# Minibinder mutations against esterase YqiA

The target was esterase YqiA from a Cellvibrionales bacterium.

Target sequence: MKTVIYIHGYNSSPQSHKAQLCGRYFQQCQHAGQALIDYQVPPLPFAPALAIAQLQSLIADAEQPLLIGSSLGGYYANYLAQQFDCKAVLINPAIYPDRLLVDYLGPQRNDYTGETYTLSEQHMLELQALSIDSIHQAEQRWVLLQTGDETLDYSQASAYYRRCKTVIEYGGDHSFQNFARWLPAITDFLIT

The site centred on the target strand from Lys165 to Glu169, flanked by loop residues Arg163 and Tyr170, with Trp142 and the helical Arg181, Trp182, Ala185 and Asp188 nearby.

Starting 63-residue binder: GIRVKVRKEGERIIISLTDDEGLNTDIIFMEKEIPSWRNNDYLRELLAKYIEDPIESIEHIEN

Modelled complex:
């Protein structure tokens, strides 16, 4: 049994469109007898240290963990993939989330869940603690980028992940337009 | 159909796809992962994992 863990982004939730598309596709694969996939989409706490601790516990309990991460979740997935030596697919991943989120210090609200919280400098330090200078096992990463990403500069991810398998689609946006077309290839990369 | 251009940049092989609407996509591998990349039959088989439309042409770009 392979466990695929979808790691959602900042101020997102398991109801994210991409997380749901993955779930529907994996269910179809199981119905067709192609693979047995335990698909998990944990709701993450906003604080990076708490989110990572929850993910570490989930991954440690999994038989054959595989990761999909979007945006901030891609940043987390990179760290966890290296820690646990497992495959990860990274979708429009953040590279320097602490530099981006520092502009949002103070009261915040997650519009998906209604949760309110305070983003602080301590949380920036928690993000910084997850940075990886040298990617080990680069062949276990696959990075998907769209150049129209209005939130993140795709060229930062392209440069950082330059030794990894990468898809760069010209156009699109931060949500990753037409994501479903990549699901067969993503599944092939993760499962085989 | 899809027009394909393939080039090597250092240790990376960049496979550029352009569809009939002009949408561009780059698929990038480390050369060691696809050592047969100069062979067009190999490329057609490889790219079948990523595209459903027929390939019209494959052009190798020399630097």
């Amino acid at each position: 049994m392979k466990t695929v863990i979808y790691i959602h982004g900042y101020n997102s939730s398991p109801q994210s469109h991409k997380a749901q598309l993955c779930g529907r596709y994996f269910q179809q694969c199981q119905h067709a007898g192609q693979a047995l996939i335990d698909y998990q989409v944990p709701p993450l706490p906003f604080a990076p240290a708490l989110a990572i601790a929850q993910l570490q516990s989930l991954i440690a309990d999994a038989e054959q963990p595989l990761l999909i991460g979007s945006s901030l979740g891609g940043y987390y997935a990179n760290y966890l993939a290296q820690q646990f030596d497992c495959k990860a697919v990274l979708i429009n991943p953040a590279i320097y989330p602490d530099r981006l989120l520092v502009d949002y210090l103070g009261p915040q609200r997650n519009d998906y869940t209604g949760e309110t919280y305070t983003l602080s400098e301590q949380h920036m330090l928690e993000l910084q603690a997850l940075s990886i200078d040298s990617i080990h096992q680069a062949e276990q990463r696959w990075v998907l980028l769209q150049t129209g990403d209005e939130t993140l500069d795709y060229s930062q991810a392209s440069a950082y992940y330059r030794r990894c398998k990468t898809v760069i689609e010209y156009g699109g946006d931060h949500s990753f337009q037409n994501f479903a077309r990549w699901l067969p290839a993503i599944t092939d990369f993760l499962i085989t | 159909g899809i027009r394909v251009k393939v080039r090597k940049e250092g240790e990376r092989i960049i496979i550029s796809l352009t569809d009939d609407e002009g949408l561009n996509t780059d698929i990038i591998f480390m050369e060691k992962e696809i050592p047969s990349w100069r062979n067009n039959d190999y490329l057609r088989e490889l790219l079948a994992k990523y595209i459903e439309d027929p390939i019209e042409s494959i052009e190798h770009i020399e630097n």

The binder paired its third strand with that target strand and rested its first helix alongside. All structures and outcomes were computed, and none was measured experimentally. Each trial was compared with the baseline, the best design up to then. Residues mentioned with numbers above 63 belong to the target, the rest to the binder.

## 1. N24D and M30D

The binder's Asn24 paired its backbone with target Tyr170 and lay against it, while Met30 touched Arg163. With N24D and M30D, predicted binding was far looser than the baseline's. Asp24 paired with Thr166 instead, Asp30 found no steady partner, and binder Tyr50 lost its hydrogen bond to Lys165. The strand had apparently slipped out of register, though neither mutation alone could be blamed.

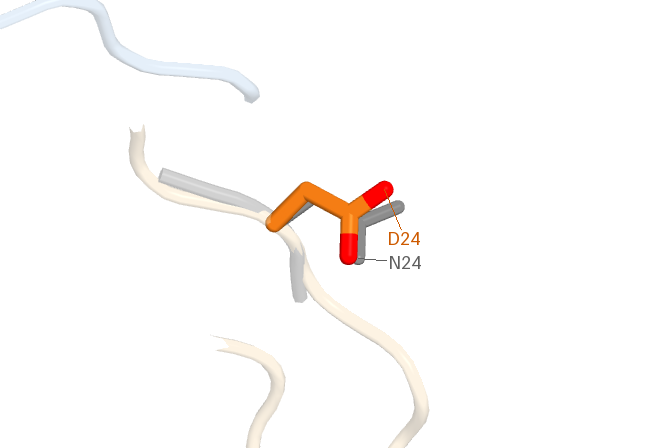
N24D, with the old binder overlaid on the new pose and no target residue near enough to draw (throughout, old side chains are gray, new ones orange and target residues blue). Throughout, dashed lines are the polar contacts of just the one model drawn; a bond that most other predictions lack is treated as absent in the text.

## 2. L23D and T25K

Binder Leu23 grazed Tyr170, and Thr25 sat against Glu169 and Trp182. The computed call for L23D with T25K was a large loss. No reliable pose emerged. Adding charges to the pairing strand may have disrupted its fit.

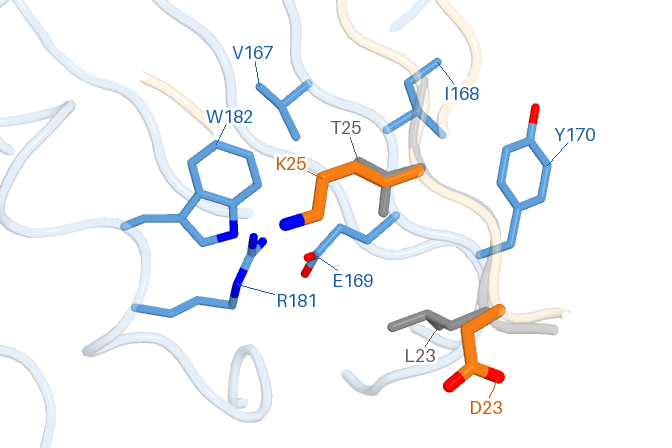
L23D and T25K, overlaid on the earlier pose, near target Glu169, Tyr170 and Trp182.

## 3. K49N

Lys49, on the binder's helix, only brushed Ala185 and Asp188. The predicted verdict on K49N was reduced binding. Asparagine brushed the same residues, so contacts did not explain the drop; losing a positive charge near Asp188 may have mattered.

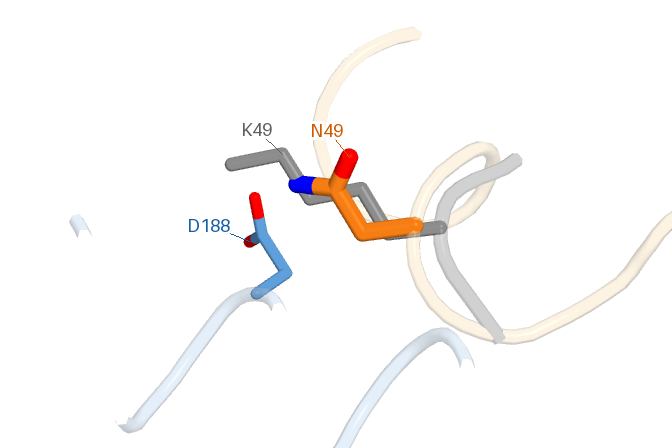
K49N beside target Asp188.

## 4. K49Y

K49Y put an aromatic ring in place of the same lightly touching lysine. The expected effect was weaker binding. Tyrosine rested against Asp188, but a neutral ring was probably a poorer neighbour for a carboxylate.

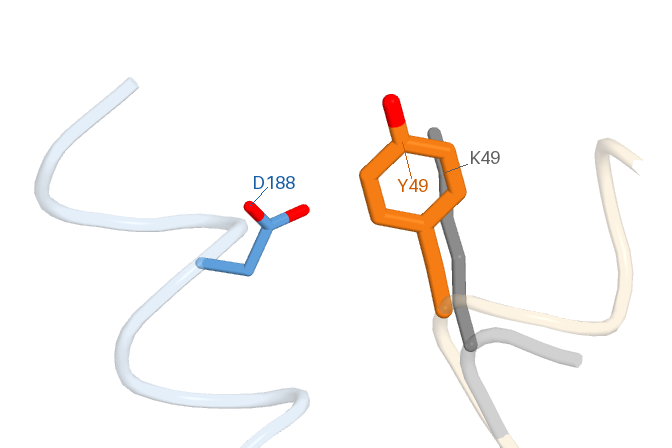
K49Y beside target Asp188.

## 5. E21S and I27L

Binder loop residue Glu21 had no lasting target contact, and strand residue Ile27 touched Val167. Together, E21S and I27L increased predicted affinity and entered the baseline. Ser21 stayed free, Leu27 reached Trp182 as well as Val167, and binder Lys49 formed a salt bridge with Asp188. Leucine's branching plausibly suited this hydrophobic patch, but neither mutation was tested alone.

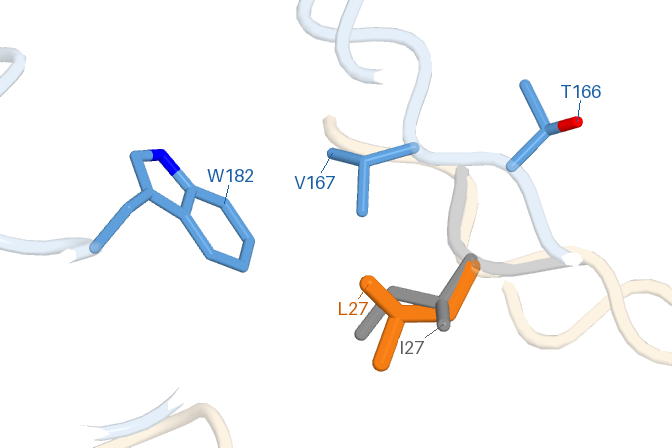
I27L with target Thr166, Val167 and Trp182.

## 6. D26G and F29Y

Binder Asp26 paired its backbone with Ile168 and both hydrogen-bonded to and lay against Tyr170; Phe29 leaned on Lys165. With D26G and F29Y, the binder was predicted to hold far more loosely. Its placement became uncertain. Flexible glycine may have undermined the strand, though tyrosine's share was unknown.

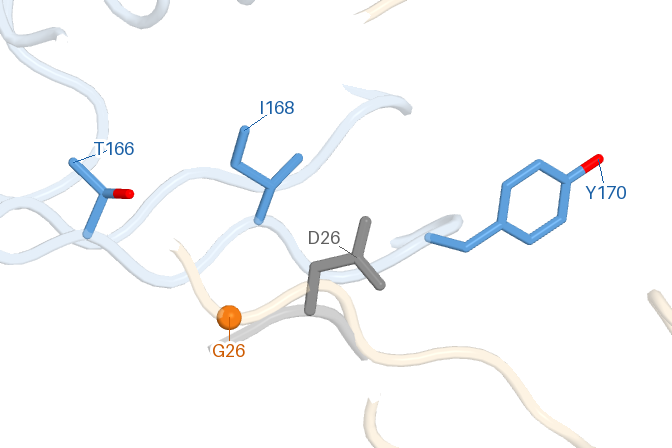
D26G near target Thr166, Ile168 and Tyr170.

## 7. F29W

F29W enlarged the binder ring that leaned on Lys165. The result was a tighter predicted binder, and Trp29 was kept. Its partner was still Lys165, but the broader indole may have covered the lysine's long side chain better.

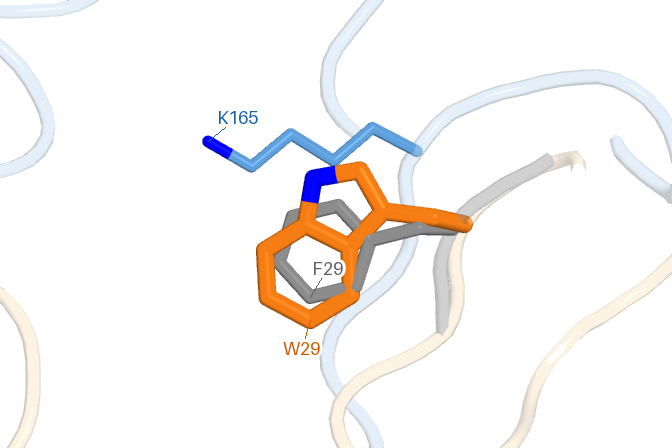
F29W against target Lys165.

## 8. Y50F

Tyr50, on the binder's helix, nestled among Trp142, Lys165, Trp182 and Ala185, hydrogen-bonding to Lys165 and, through a backbone group, to Arg181. The modelled call for Y50F was a loss. Phenylalanine kept the packing but neither hydrogen bond, suggesting that the hydroxyl helped anchor the helix.

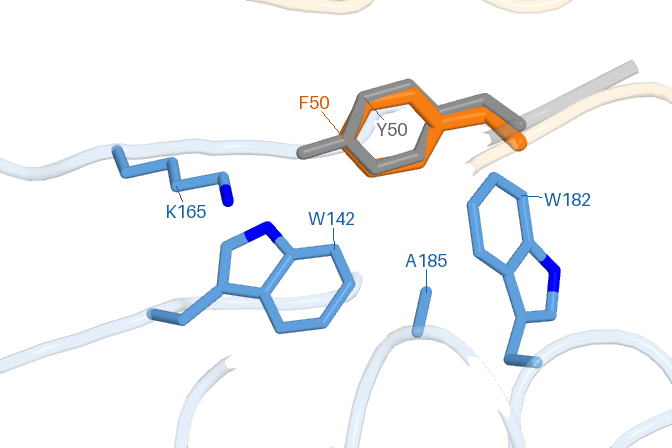
Y50F among target Trp142, Lys165, Trp182 and Ala185.

## 9. D26F and L27A

Binder Asp26 engaged Ile168 and Tyr170, while Leu27 covered Val167 and Trp182. The verdict on D26F with L27A was sharply reduced predicted binding. Phe26 kept the backbone pairing and touched Tyr170 without hydrogen-bonding to it. Ala27 only skimmed Thr166 and Val167. Binder Ile28 also lost contact with Ile168, and Lys32 approached the like-charged Arg163. Polar and hydrophobic losses probably compounded each other.

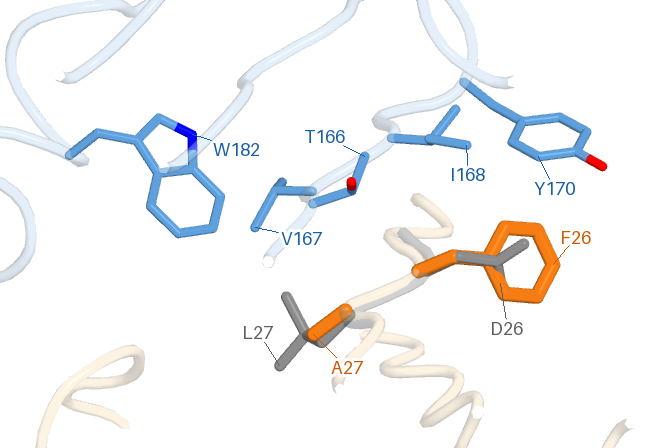
D26F and L27A near target Val167, Ile168, Tyr170 and Trp182.

## 10. N24K

N24K altered the binder residue that paired with and lay against Tyr170. The likely effect, as computed, was stronger binding, and Lys24 joined the baseline. The contacts were unchanged and did not explain the gain, although lysine's longer chain may have suited the aromatic ring.

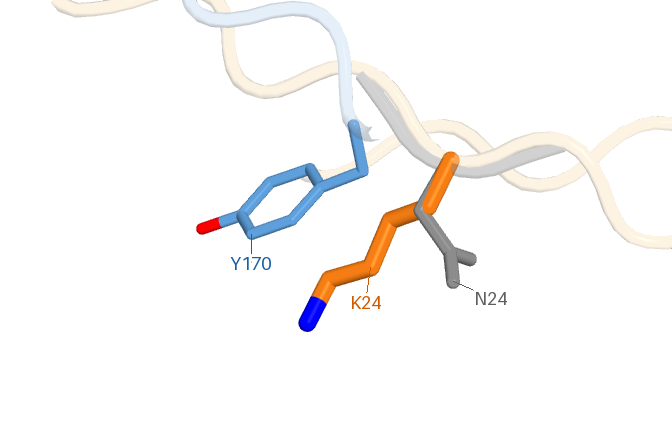
N24K beside target Tyr170.

## 11. L27K

L27K replaced the binder leucine covering Val167 and Trp182. The mutation greatly decreased predicted affinity. The complex had no dependable pose, probably because this nonpolar patch could not accommodate a charge.

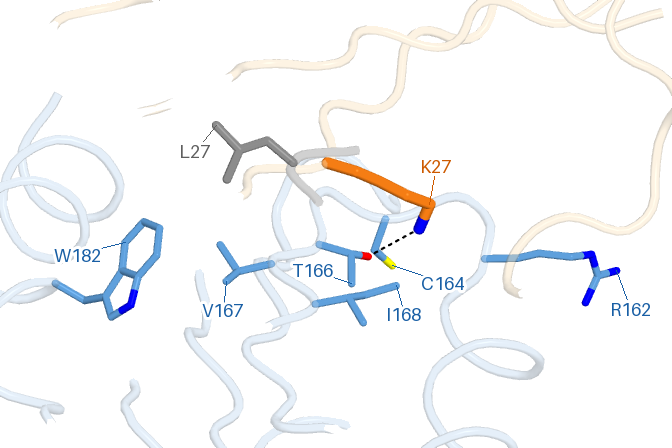
L27K near target Val167 and Trp182.

## 12. E11Q and K49F

Binder Glu11, initially salt-bridged to Arg163, no longer had a steady partner, while Lys49 bridged to Asp188. With E11Q and K49F, the design was expected to bind more loosely. Gln11 remained unengaged, and Phe49 lay against Ala185 and Asp188. Losing the salt bridge was the likelier cause, consistent with the earlier lysine replacements, though it was not isolated here.

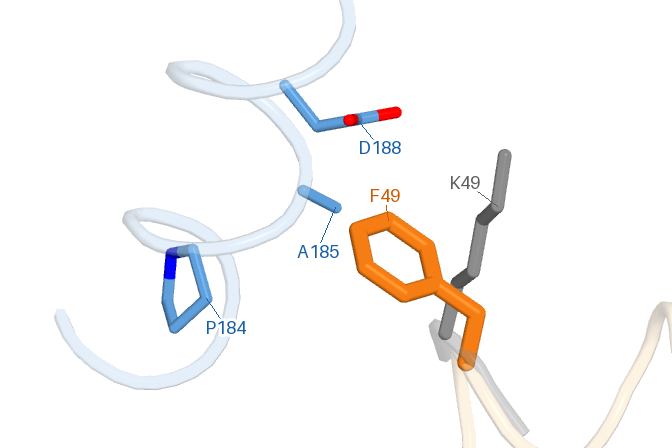
K49F near target Pro184, Ala185 and Asp188.

## 13. D26S

D26S shortened the binder aspartate that engaged Ile168 and Tyr170. The variant was a looser predicted binder than the baseline. Serine preserved the backbone pairing with Ile168 but lost Tyr170, apparently being too short to reach it.

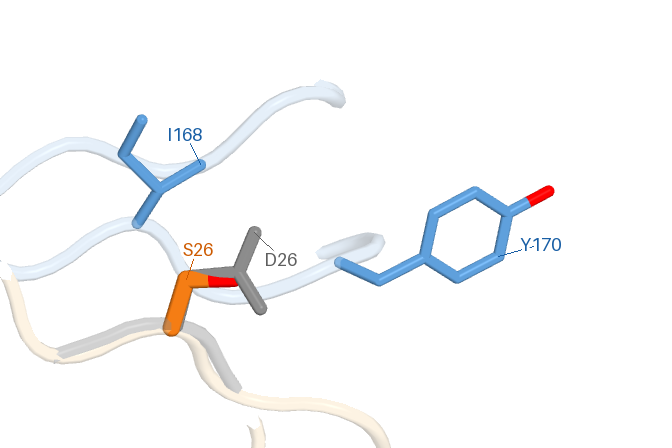
D26S with target Ile168 and Tyr170.

## 14. T25I

T25I made the binder residue against Glu169 and Trp182 more hydrophobic. The computed call was essentially no change, and Thr25 stayed. Isoleucine, also β-branched, touched the same partners, suggesting that threonine's hydroxyl was dispensable.

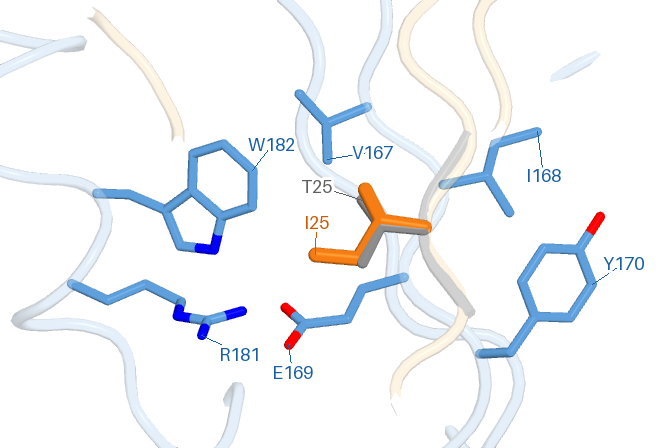
T25I near target Glu169 and Trp182.

## 15. D26G

D26G, this time alone, removed the binder side chain that hydrogen-bonded to Tyr170. The predicted verdict was greatly reduced binding. Backbone pairing with Ile168 survived, but both Gly26 and Lys24 lost their packing on Tyr170. Glycine's flexibility may explain why it cost more than serine.

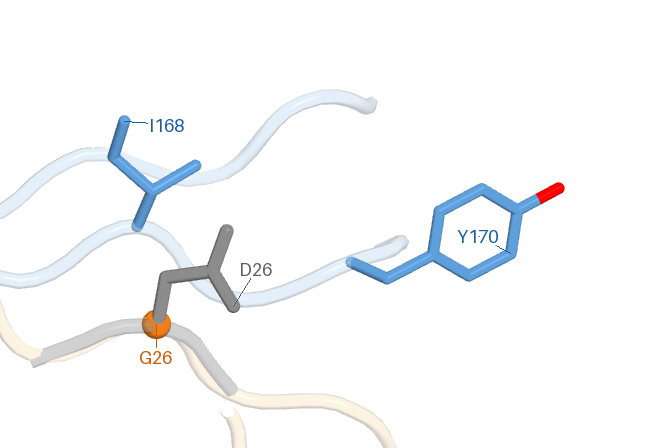
D26G with target Ile168 and Tyr170.

## What the target wanted

The best design came from trial 10 and carried E21S, N24K, I27L and F29W. It had a confidently modelled interface and far better predicted binding than the start.

Final sequence: GIRVKVRKEGERIIISLTDDSGLKTDLIWMEKEIPSWRNNDYLRELLAKYIEDPIESIEHIEN

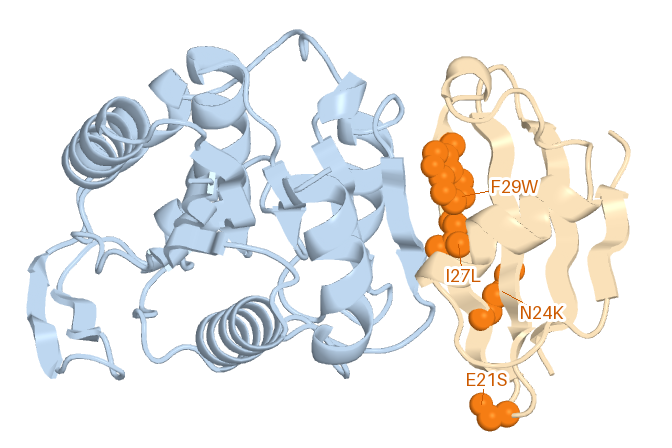
The final complex, with the target pale blue, the binder pale orange and side chains differing from the start as orange spheres.

The predictions favored a binder strand held in register, with positions 24, 26 and 28 pairing their backbones with target Tyr170, Ile168 and Thr166. Along it, they favored lysine at 24, threonine or isoleucine at 25, aspartate at 26 to hydrogen-bond with Tyr170, leucine at 27 over Val167 and Trp182, and tryptophan at 29 against Lys165. Ile28 and Met30 added packing but were never varied alone. On the helix, they favored Lys49 opposite Asp188 and Tyr50 with its hydroxyl intact.

They disfavored shortening Asp26, especially to glycine, putting a charge at 27, and neutralizing Lys49. The paired mutations that added charges at 23 and 25, or acids at 24 and 30, also fared badly.